# Fitting an antibody to a mixed polar and nonpolar surface

Exposed β-strands pose a chemical problem. Nonpolar patches lie beside charged side chains and backbone groups, so a binder that covers the former may strip water from the latter. Here the target is a type II secretory pathway component from the Stutzerimonas stutzeri subgroup, and the binder is an antibody Fv. All structures and binding outcomes below are computed, not measured.

Target sequence: MTAAVERQAPATLHLQAIFRGAQSARAVLNGQSLRVGDTLADARVLAINTNSVLIERDGQQQTLRLVAPIITPSQVRP

Starting antibody: VH: QVQLQQSGAELMKPGASVKISCKATGYSITKAYMEWVKQRPGHGLEWIGEIALSKDFIHYNEKFKGKATFTADKSSNTAYMQLSSLTSEDSAVYYCARRPFKSRKRPRYWGQGTSVTVSS VL: DIKMTQSPSSMYASLGERVTITCKASQDISNLLNWFQQKPGKSPKTLIYRASNLFDGVPSRFSGSGSGQDYSLTISSLEYEDMGIYYCLQDSKSPFTFGSGTKLEIK

This is the structural model for those sequences.
């Protein structure tokens, strides 16, 4: 079969930030701000925790964790 | 063959609570989201929210928080929605709908609807 | 909340006519747009999911198109059985929201 199904491979999701207010939380995935129940790249946000986000994608659960910042000597006192 | 069989019509008094059932056959309710939708003449369709039992996930449209409560029973393969403190505004047809987790993002299957009438 | 603006609210069309119904979302919904048909006294029936995917058993005269904020449902040649109310639904951002519906009548 030579006709290809025009489907993009699922994008890799990068958790970039978590913002928490008194009544709501938002997570930034691939530059987009999402709340619980929102979808990006076929991933459904199920929970936004302190340093991680639980997603469901194609029936599988996955925890995305914030990437630790690279700490320069000027920002860290040993 | 996926089928969603909802409980029968309900005639209720204001202030009461009603519990609508949605029995699934042809799949396990642990493999999908179960959504609930309200329809009133002249008000179109409103999404109430959803439950995914196997993911410990329940999410309500803010408009229906405090009004609707979702539960499900794996052993009977049945989802439930309870509506509390009924008023005439709650008179509507209510649908359950299944949205599967897997299978290439397959579409929703709908229950037949449950009519709830709240007497004045 | 994402507002779905569906047009037209009602229409009359002749058998065999090409019919187009549109939905505009208030923000990008990334093709997470569904179309349903509802006949009087019946539950909604899925026609199209993810903007352009035809659900099993739906006649090929139905097609969906669009991206971003703008989506359309087309019936290439209207048949009598296509009479009913058509709704769009976005399932990109919670709460999921429906268009107001399009009543399609055959003249």
């Amino acid at each position: 079969m030579t006709a290809a199904v025009e489907r993009q491979a699922p994008a890799t999701l990068h958790l970039q930030a978590i913002f928490r207010g008194a009544q709501s939380a938002r997570a930034v995935l691939n530059g987009q701000s999402l709340r619980v129940g929102d979808t990006l790249a076929d991933a459904r946000v199920l929970a936004i925790n302190t340093n991680s986000v639980l997603i469901e994608r194609d029936g599988q659960q996955q925890t995305l964790r914030l990437v630790a910042p690279i700490i320069t000597p000027s920002q860290v006192r040993p | 063959q996926v089928q969603l069989q909802q409980s029968g019509a309900e005639l209720m008094k204001p202030g009461a609570s009603v519990k609508i059932s949605c029995k699934a056959t042809g799949y396990s309710i642990t493999k999908a989201y179960m959504e609930w939708v309200k329809q009133r003449p002249g008000h179109g369709l409103e999404w109430i929210g959803e439950i995914a039992l196997s993911k410990d996930f329940i999410h309500y449209n803010e408009k229906f928080k405090g009004k609707a409560t979702f539960t499900a029973d794996k052993s009977s393969n049945t989802a439930y929605m309870q509506l509390s403190s009924l008023t005439s505004e709650d008179s509507a047809v209510y649908y359950c709908a299944r949205r599967p987790f897997k299978s290439r993002k397959r579409p929703r299957y709908w229950g037949q609807g449950t009519s709830v009438t709240v007497s004045s | 909340d994402i507002k779905m603006t569906q047009s037209p609210s009602s229409m009359y069309a002749s058998l065999g006519e090409r019919v187009t119904i549109t939905c505009k979302a208030s923000q990008d919904i990334s093709n997470l747009l569904n179309w349903f048909q509802q006949k009087p006294g019946k539950s909604p029936k899925t026609l199209i999911y993810r903007a352009s995917n035809l659900f099993d058993g739906v006649p090929s005269r139905f097609s969906g198109s669009g991206s971003g904020q703008d989506y359309s449902l087309t019936i290439s040649s209207l048949e009598y059985e296509d009479m009913g109310i058509y709704y769009c639904l976005q399932d990109s951002k919670s709460p999921f929201t429906f268009g107001s519906g399009t009543k399609l009548e055959i003249k």

Numbering runs sequentially along each chain. Each design is compared with the parent sequence, the best one so far.

## Heavy-chain Lys105Arg and light-chain Asp91Ser

With heavy-chain Lys105Arg and light-chain Asp91Ser, predicted binding is greatly reduced. In the parent, Lys105 of CDR-H3 lies near target Arg7, and Asp91 of CDR-L3 only grazes target Thr39. Arginine would preserve the repulsion between positive charges, while serine removes a negative charge. The design has no reliable pose, so its contacts cannot explain the loss.

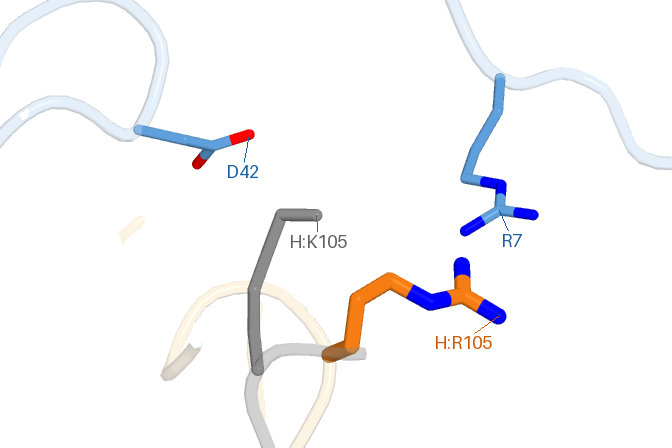
Heavy-chain Lys105Arg near target Arg7 and Asp42, with the old side chain gray, the new one orange and target residues blue. In every panel, a dashed line is a polar contact in that particular model; the description keeps to bonds found in a majority of the models.

## Heavy-chain Phe57His

Heavy-chain Phe57His alone leaves predicted binding sharply reduced. Phe57 in CDR-H2 rests against target Val36, Arg44 and Leu46. No dependable placement emerges with histidine, whose smaller, polar ring is probably a poor cover for valine and leucine.

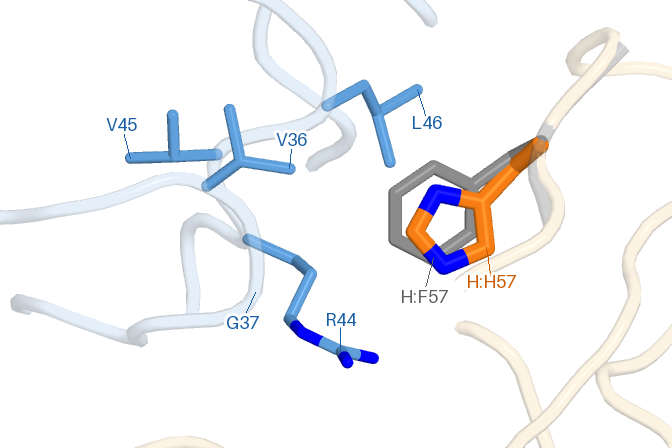
Heavy-chain Phe57His beside target Val36, Arg44 and Leu46.

## Heavy-chain Tyr33Lys and light-chain Ser94Arg

Combining heavy-chain Tyr33Lys with light-chain Ser94Arg gives greatly reduced predicted binding. Tyr33 in CDR-H1 hydrogen-bonds to target Glu56, while Ser94 in CDR-L3 fits against target Gly37 and bonds through its backbone to Asp38. The new pose is uncertain. Either long, positive side chain might be unwelcome near target Arg44.

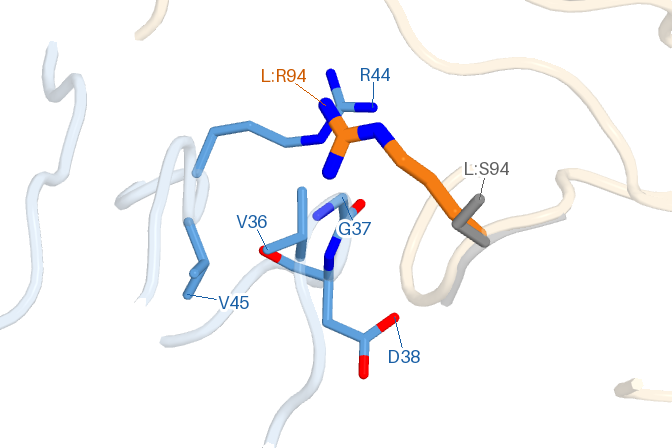
Light-chain Ser94Arg with target Gly37, Asp38 and Arg44.

## Heavy-chain Phe57Trp and light-chain Ser92Lys

Predicted binding is much reduced by heavy-chain Phe57Trp with light-chain Ser92Lys. Tryptophan enlarges the ring facing target Val36 and Leu46, and lysine adds charge where Ser92 pairs backbone to backbone with target Thr39. Crowding is possible at either site, but no trustworthy pose shows it.

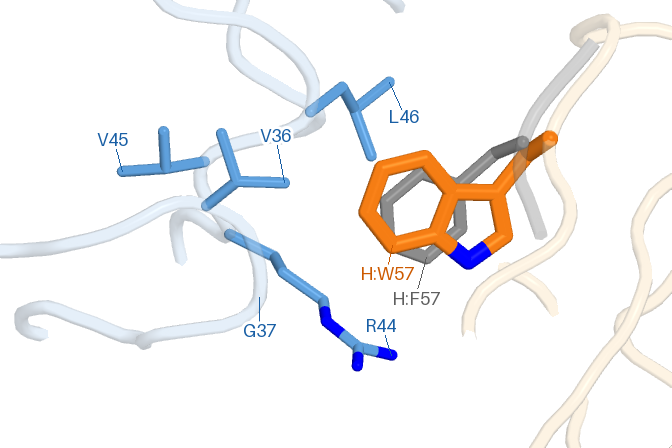
Heavy-chain Phe57Trp next to target Val36, Arg44 and Leu46.

## Heavy-chain Phe101Asn and light-chain Lys93Met

When heavy-chain Phe101Asn accompanies light-chain Lys93Met, predicted binding is strongly reduced. The parent lays Phe101 of CDR-H3 on target Gly59 and Lys93 against target Asp38. The design cannot be placed with confidence, and losing either the flat ring or the complementary charge could be responsible.

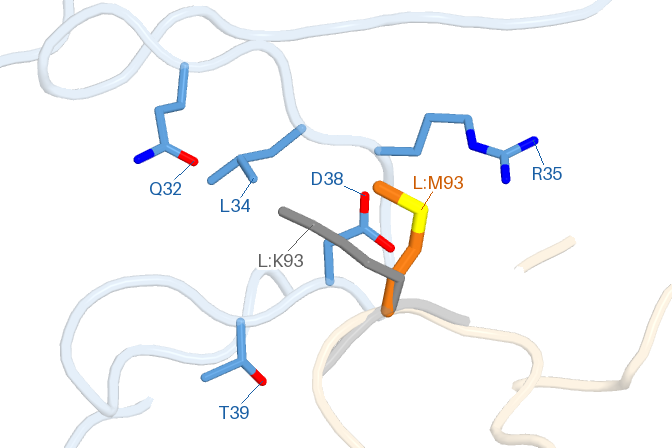
Light-chain Lys93Met near target Arg35, Asp38 and Thr39.

## Heavy-chain Tyr33Trp

With heavy-chain Tyr33Trp, predicted binding is essentially unchanged. The hydrogen bond to target Glu56 gives way to packing against Arg44, Leu46 and Glu56. Broader contact seems to offset the lost bond, and the starting sequence remains the parent.

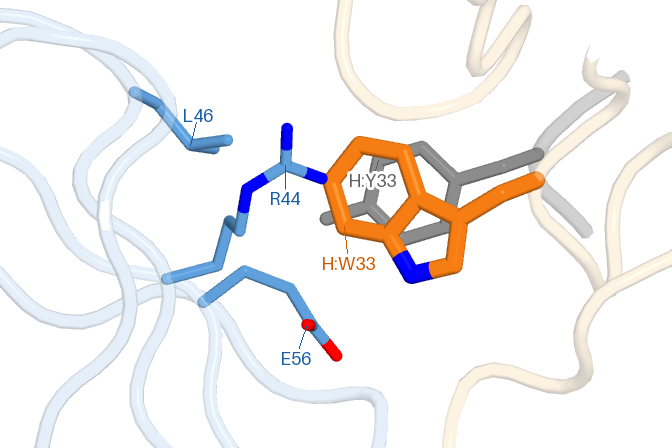
Heavy-chain Tyr33Trp among target Arg44, Leu46 and Glu56.

## Heavy-chain Tyr33Phe and Arg99Lys

Predicted binding is improved by heavy-chain Tyr33Phe together with Arg99Lys. Lacking the hydroxyl, Phe33 packs against target Arg44 and Glu56 instead of hydrogen-bonding. Lys99 in CDR-H3 still holds a positive charge near target Arg44, as arginine did.

Elsewhere, light-chain Asp91 gains a backbone hydrogen bond to target Thr39, and light-chain Phe96 meets target Arg44. The interface may settle more closely, though neither replacement can take sole credit. Both enter the parent sequence.

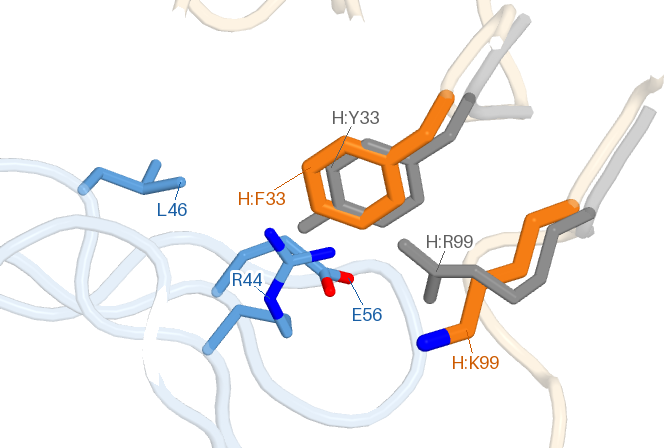
Heavy-chain Tyr33Phe and Arg99Lys with target Arg44, Leu46 and Glu56.

## Light-chain Ser30Met and Phe96Trp

Light-chain Ser30Met and Phe96Trp bring improved predicted binding. Ser30 in CDR-L1 has no lasting target contact, whereas methionine reaches target Gln32 and Leu40. Trp96 in CDR-L3 keeps the contact with target Arg44, offering a larger, electron-rich ring that may suit arginine better.

Heavy-chain Phe33 loses contact with target Glu56, and light-chain Ser94 loses a backbone hydrogen bond to target Arg35. Both replacements are nevertheless carried forward.

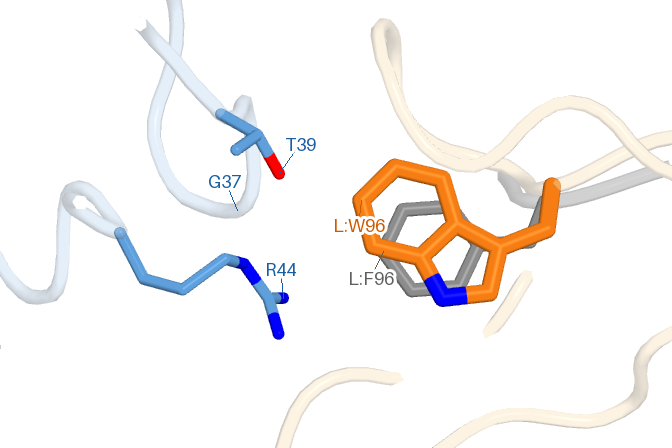
Light-chain Phe96Trp beside target Gly37, Thr39 and Arg44.

## Heavy-chain Phe33Glu

After heavy-chain Phe33Glu, predicted binding is greatly reduced. The parent's ring now lies on target Arg44 and Leu46, and glutamate yields no reliable pose. Although an acid could pair with Arg44, it would also sit near target Glu56 and the already present heavy-chain Glu50. Repulsion and lost packing are plausible costs.

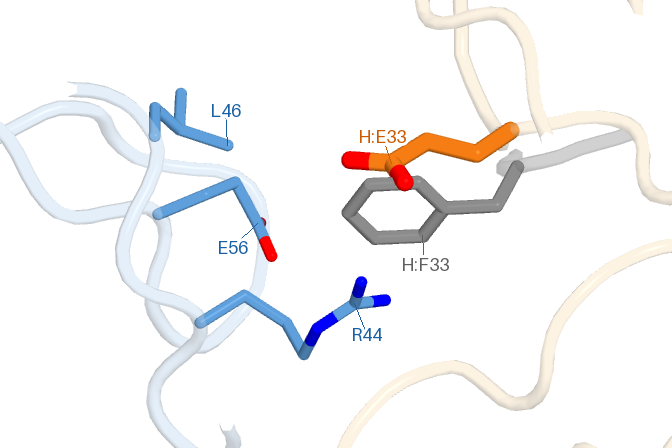
Heavy-chain Phe33Glu facing target Arg44, Leu46 and Glu56.

## Heavy-chain Phe33Tyr and light-chain Asp91Asn

Heavy-chain Phe33Tyr paired with light-chain Asp91Asn leaves predicted binding far reduced. The first restores a hydroxyl near target Arg44 and Leu46. The second neutralizes a residue whose backbone bonds to target Thr39. The pose is uncertain. Tyrosine is tolerated in earlier parents, which casts suspicion on the lost acid without isolating it.

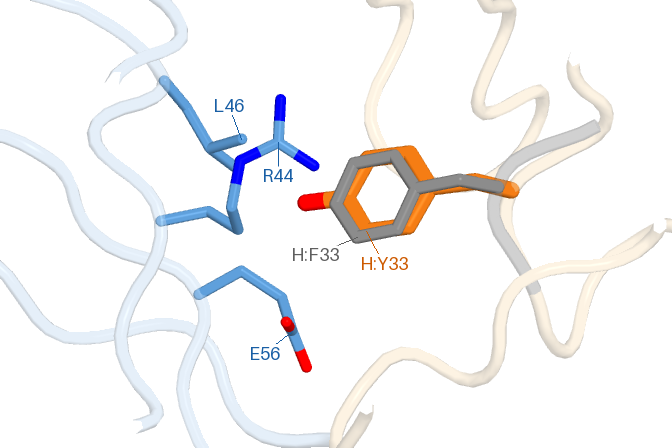
Heavy-chain Phe33Tyr with target Arg44, Leu46 and Glu56.

## Heavy-chain Lys55Asn and light-chain Lys93Asn

Predicted binding is steeply reduced with heavy-chain Lys55Asn and light-chain Lys93Asn. Lys55 in CDR-H2 stretches across target Leu46, Glu56 and Gln61 and hydrogen-bonds to the Gly59 backbone. Lys93 contacts target Asp38 and bonds to the Ser33 backbone. No confident arrangement emerges, perhaps because short, polar asparagine cannot reproduce either set of contacts.

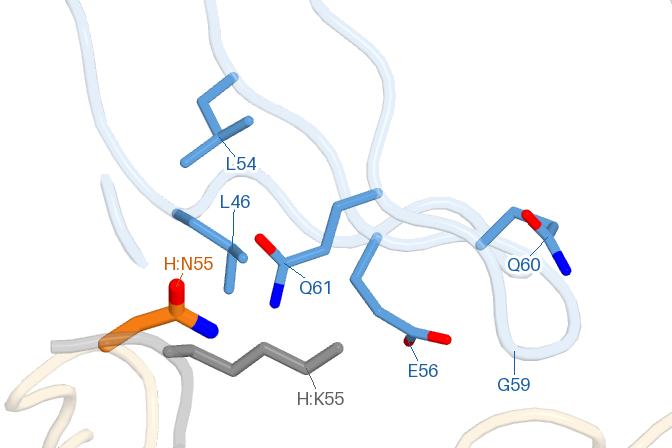
Heavy-chain Lys55Asn near target Leu46, Glu56, Gly59 and Gln61.

## Heavy-chain Lys55Leu

With heavy-chain Lys55Leu alone, predicted binding is improved. Leucine keeps the packing on target Leu46, Glu56 and Gln61, and a hydrogen bond from its backbone to Gln61 replaces the bond to Gly59. This suggests that lysine's hydrocarbon stem matters more here than its charge.

Light-chain Lys93 also gains a salt bridge with target Asp38. Heavy-chain Phe33 trades target Leu46 for Glu56, which heavy-chain Phe101 releases. Leu55 joins the parent sequence.

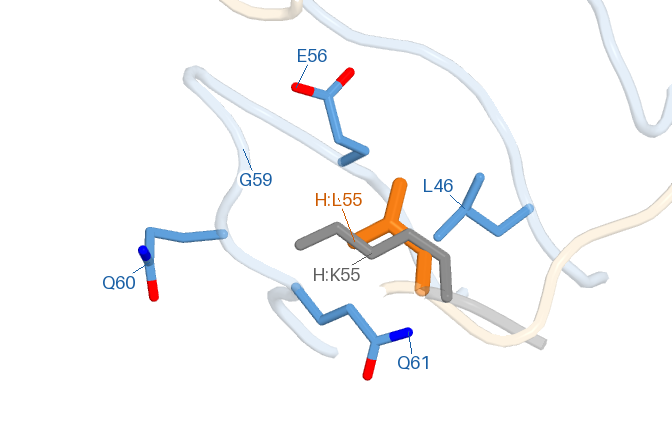
Heavy-chain Lys55Leu beside target Leu46, Glu56 and Gln61.

## Heavy-chain Arg108Phe and light-chain Met30Ser

Heavy-chain Arg108Phe with light-chain Met30Ser leaves predicted binding about unchanged. Position 108 in CDR-H3 makes no persistent target contact in either form, and serine gives up methionine's hold on target Leu40. Heavy-chain Ser103 gains hydrogen bonds with target Asp42 and Asp58, while light-chain Asp91 and Lys93 lose their polar links. Met30 thus appears dispensable, although compensation is possible. The parent is retained.

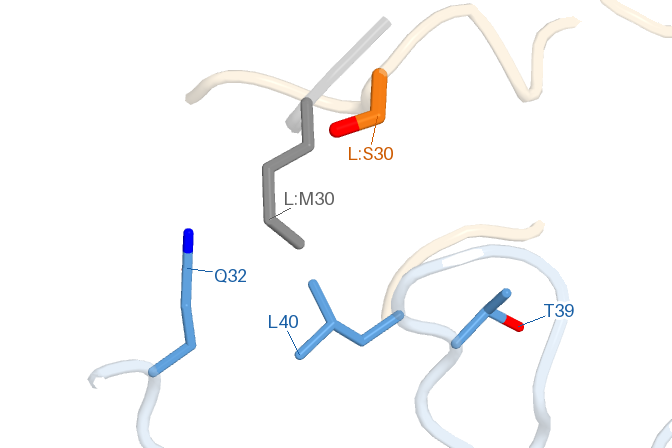
Light-chain Met30Ser near target Gln32, Thr39 and Leu40.

## Light-chain Ser92Asn and Ser94Asn

Predicted binding is reduced by light-chain Ser92Asn and Ser94Asn. Both keep their backbone bonds, to target Thr39 and Asp38 respectively. Asn92 adds a bond to the Thr39 backbone, and Asn94 adds bonds to target Arg35 and Gly37. However, heavy-chain His59 loses its bond to the backbone of target Val36. Extra hydrogen bonds may not repay that loss and the cost of taking amides out of water.

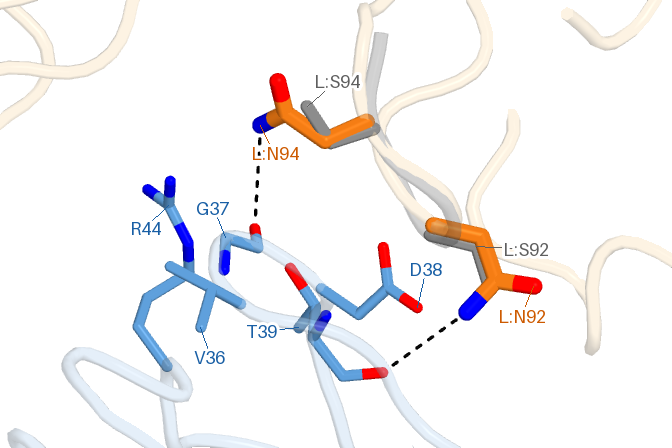
Light-chain Ser92Asn and Ser94Asn along target Val36, Gly37, Asp38 and Thr39.

## Heavy-chain Phe33Leu and light-chain Ser92Gln

With heavy-chain Phe33Leu and light-chain Ser92Gln, predicted binding is greatly reduced. Phenylalanine packs on target Arg44 and Glu56, but leucine scarcely reaches Arg44. Gln92 retains the backbone pairing with target Thr39 and adds a hydrogen bond there. Heavy-chain Phe101 gains contact with target Glu56, while heavy-chain Phe57 leaves target Val36. Looser aromatic packing is a plausible cause, though glutamine may contribute.

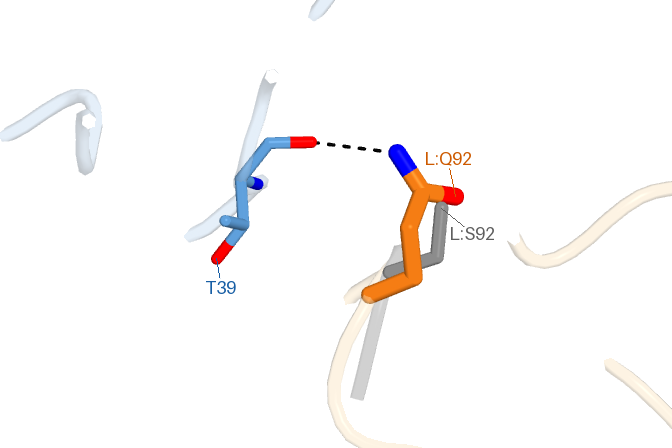
Light-chain Ser92Gln beside target Thr39.

## The resulting antibody

The best design carries heavy-chain Tyr33Phe, Lys55Leu and Arg99Lys with light-chain Ser30Met and Phe96Trp. Its predicted binding is greatly improved over the start, and its modelled interface is confident.

Final sequence: VH: QVQLQQSGAELMKPGASVKISCKATGYSITKAFMEWVKQRPGHGLEWIGEIALSLDFIHYNEKFKGKATFTADKSSNTAYMQLSSLTSEDSAVYYCARKPFKSRKRPRYWGQGTSVTVSS VL: DIKMTQSPSSMYASLGERVTITCKASQDIMNLLNWFQQKPGKSPKTLIYRASNLFDGVPSRFSGSGSGQDYSLTISSLEYEDMGIYYCLQDSKSPWTFGSGTKLEIK

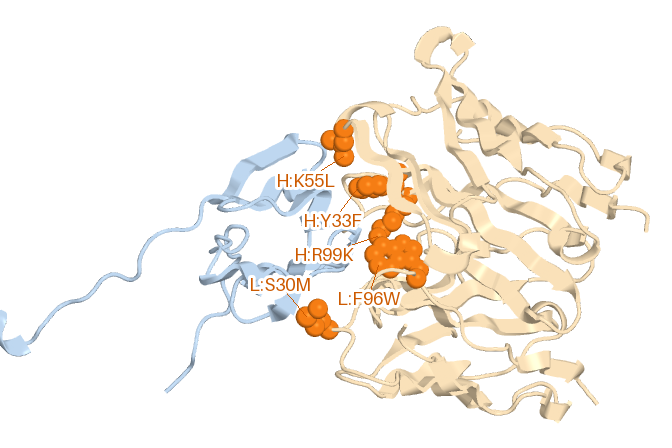
The final complex, with the target pale blue, the antibody pale orange and side chains that differ from the start as orange spheres.

## What this target asks of a binder

The predictions favor surrounding target Arg44 with aromatic rings at heavy-chain 33 and light-chain 96, alongside a salt bridge from heavy-chain Glu50. They favor nonpolar cover for target Val36 and Leu46, supplied by heavy-chain Phe57 and Leu55. Heavy-chain His59 bonds to the target's Val36 backbone, and heavy-chain Phe101 covers target Gly59.

Along target Gly37 to Thr39, the favored light-chain loop keeps Asp91, small serines at 92 and 94 for backbone bonding, and Lys93 opposite target Asp38. These preferences rest on paired replacements and are less certain.

The predictions argue against an acid at heavy-chain 33, histidine at heavy-chain 57, and enlarging the light-chain serines at 92 and 94 merely to add hydrogen bonds.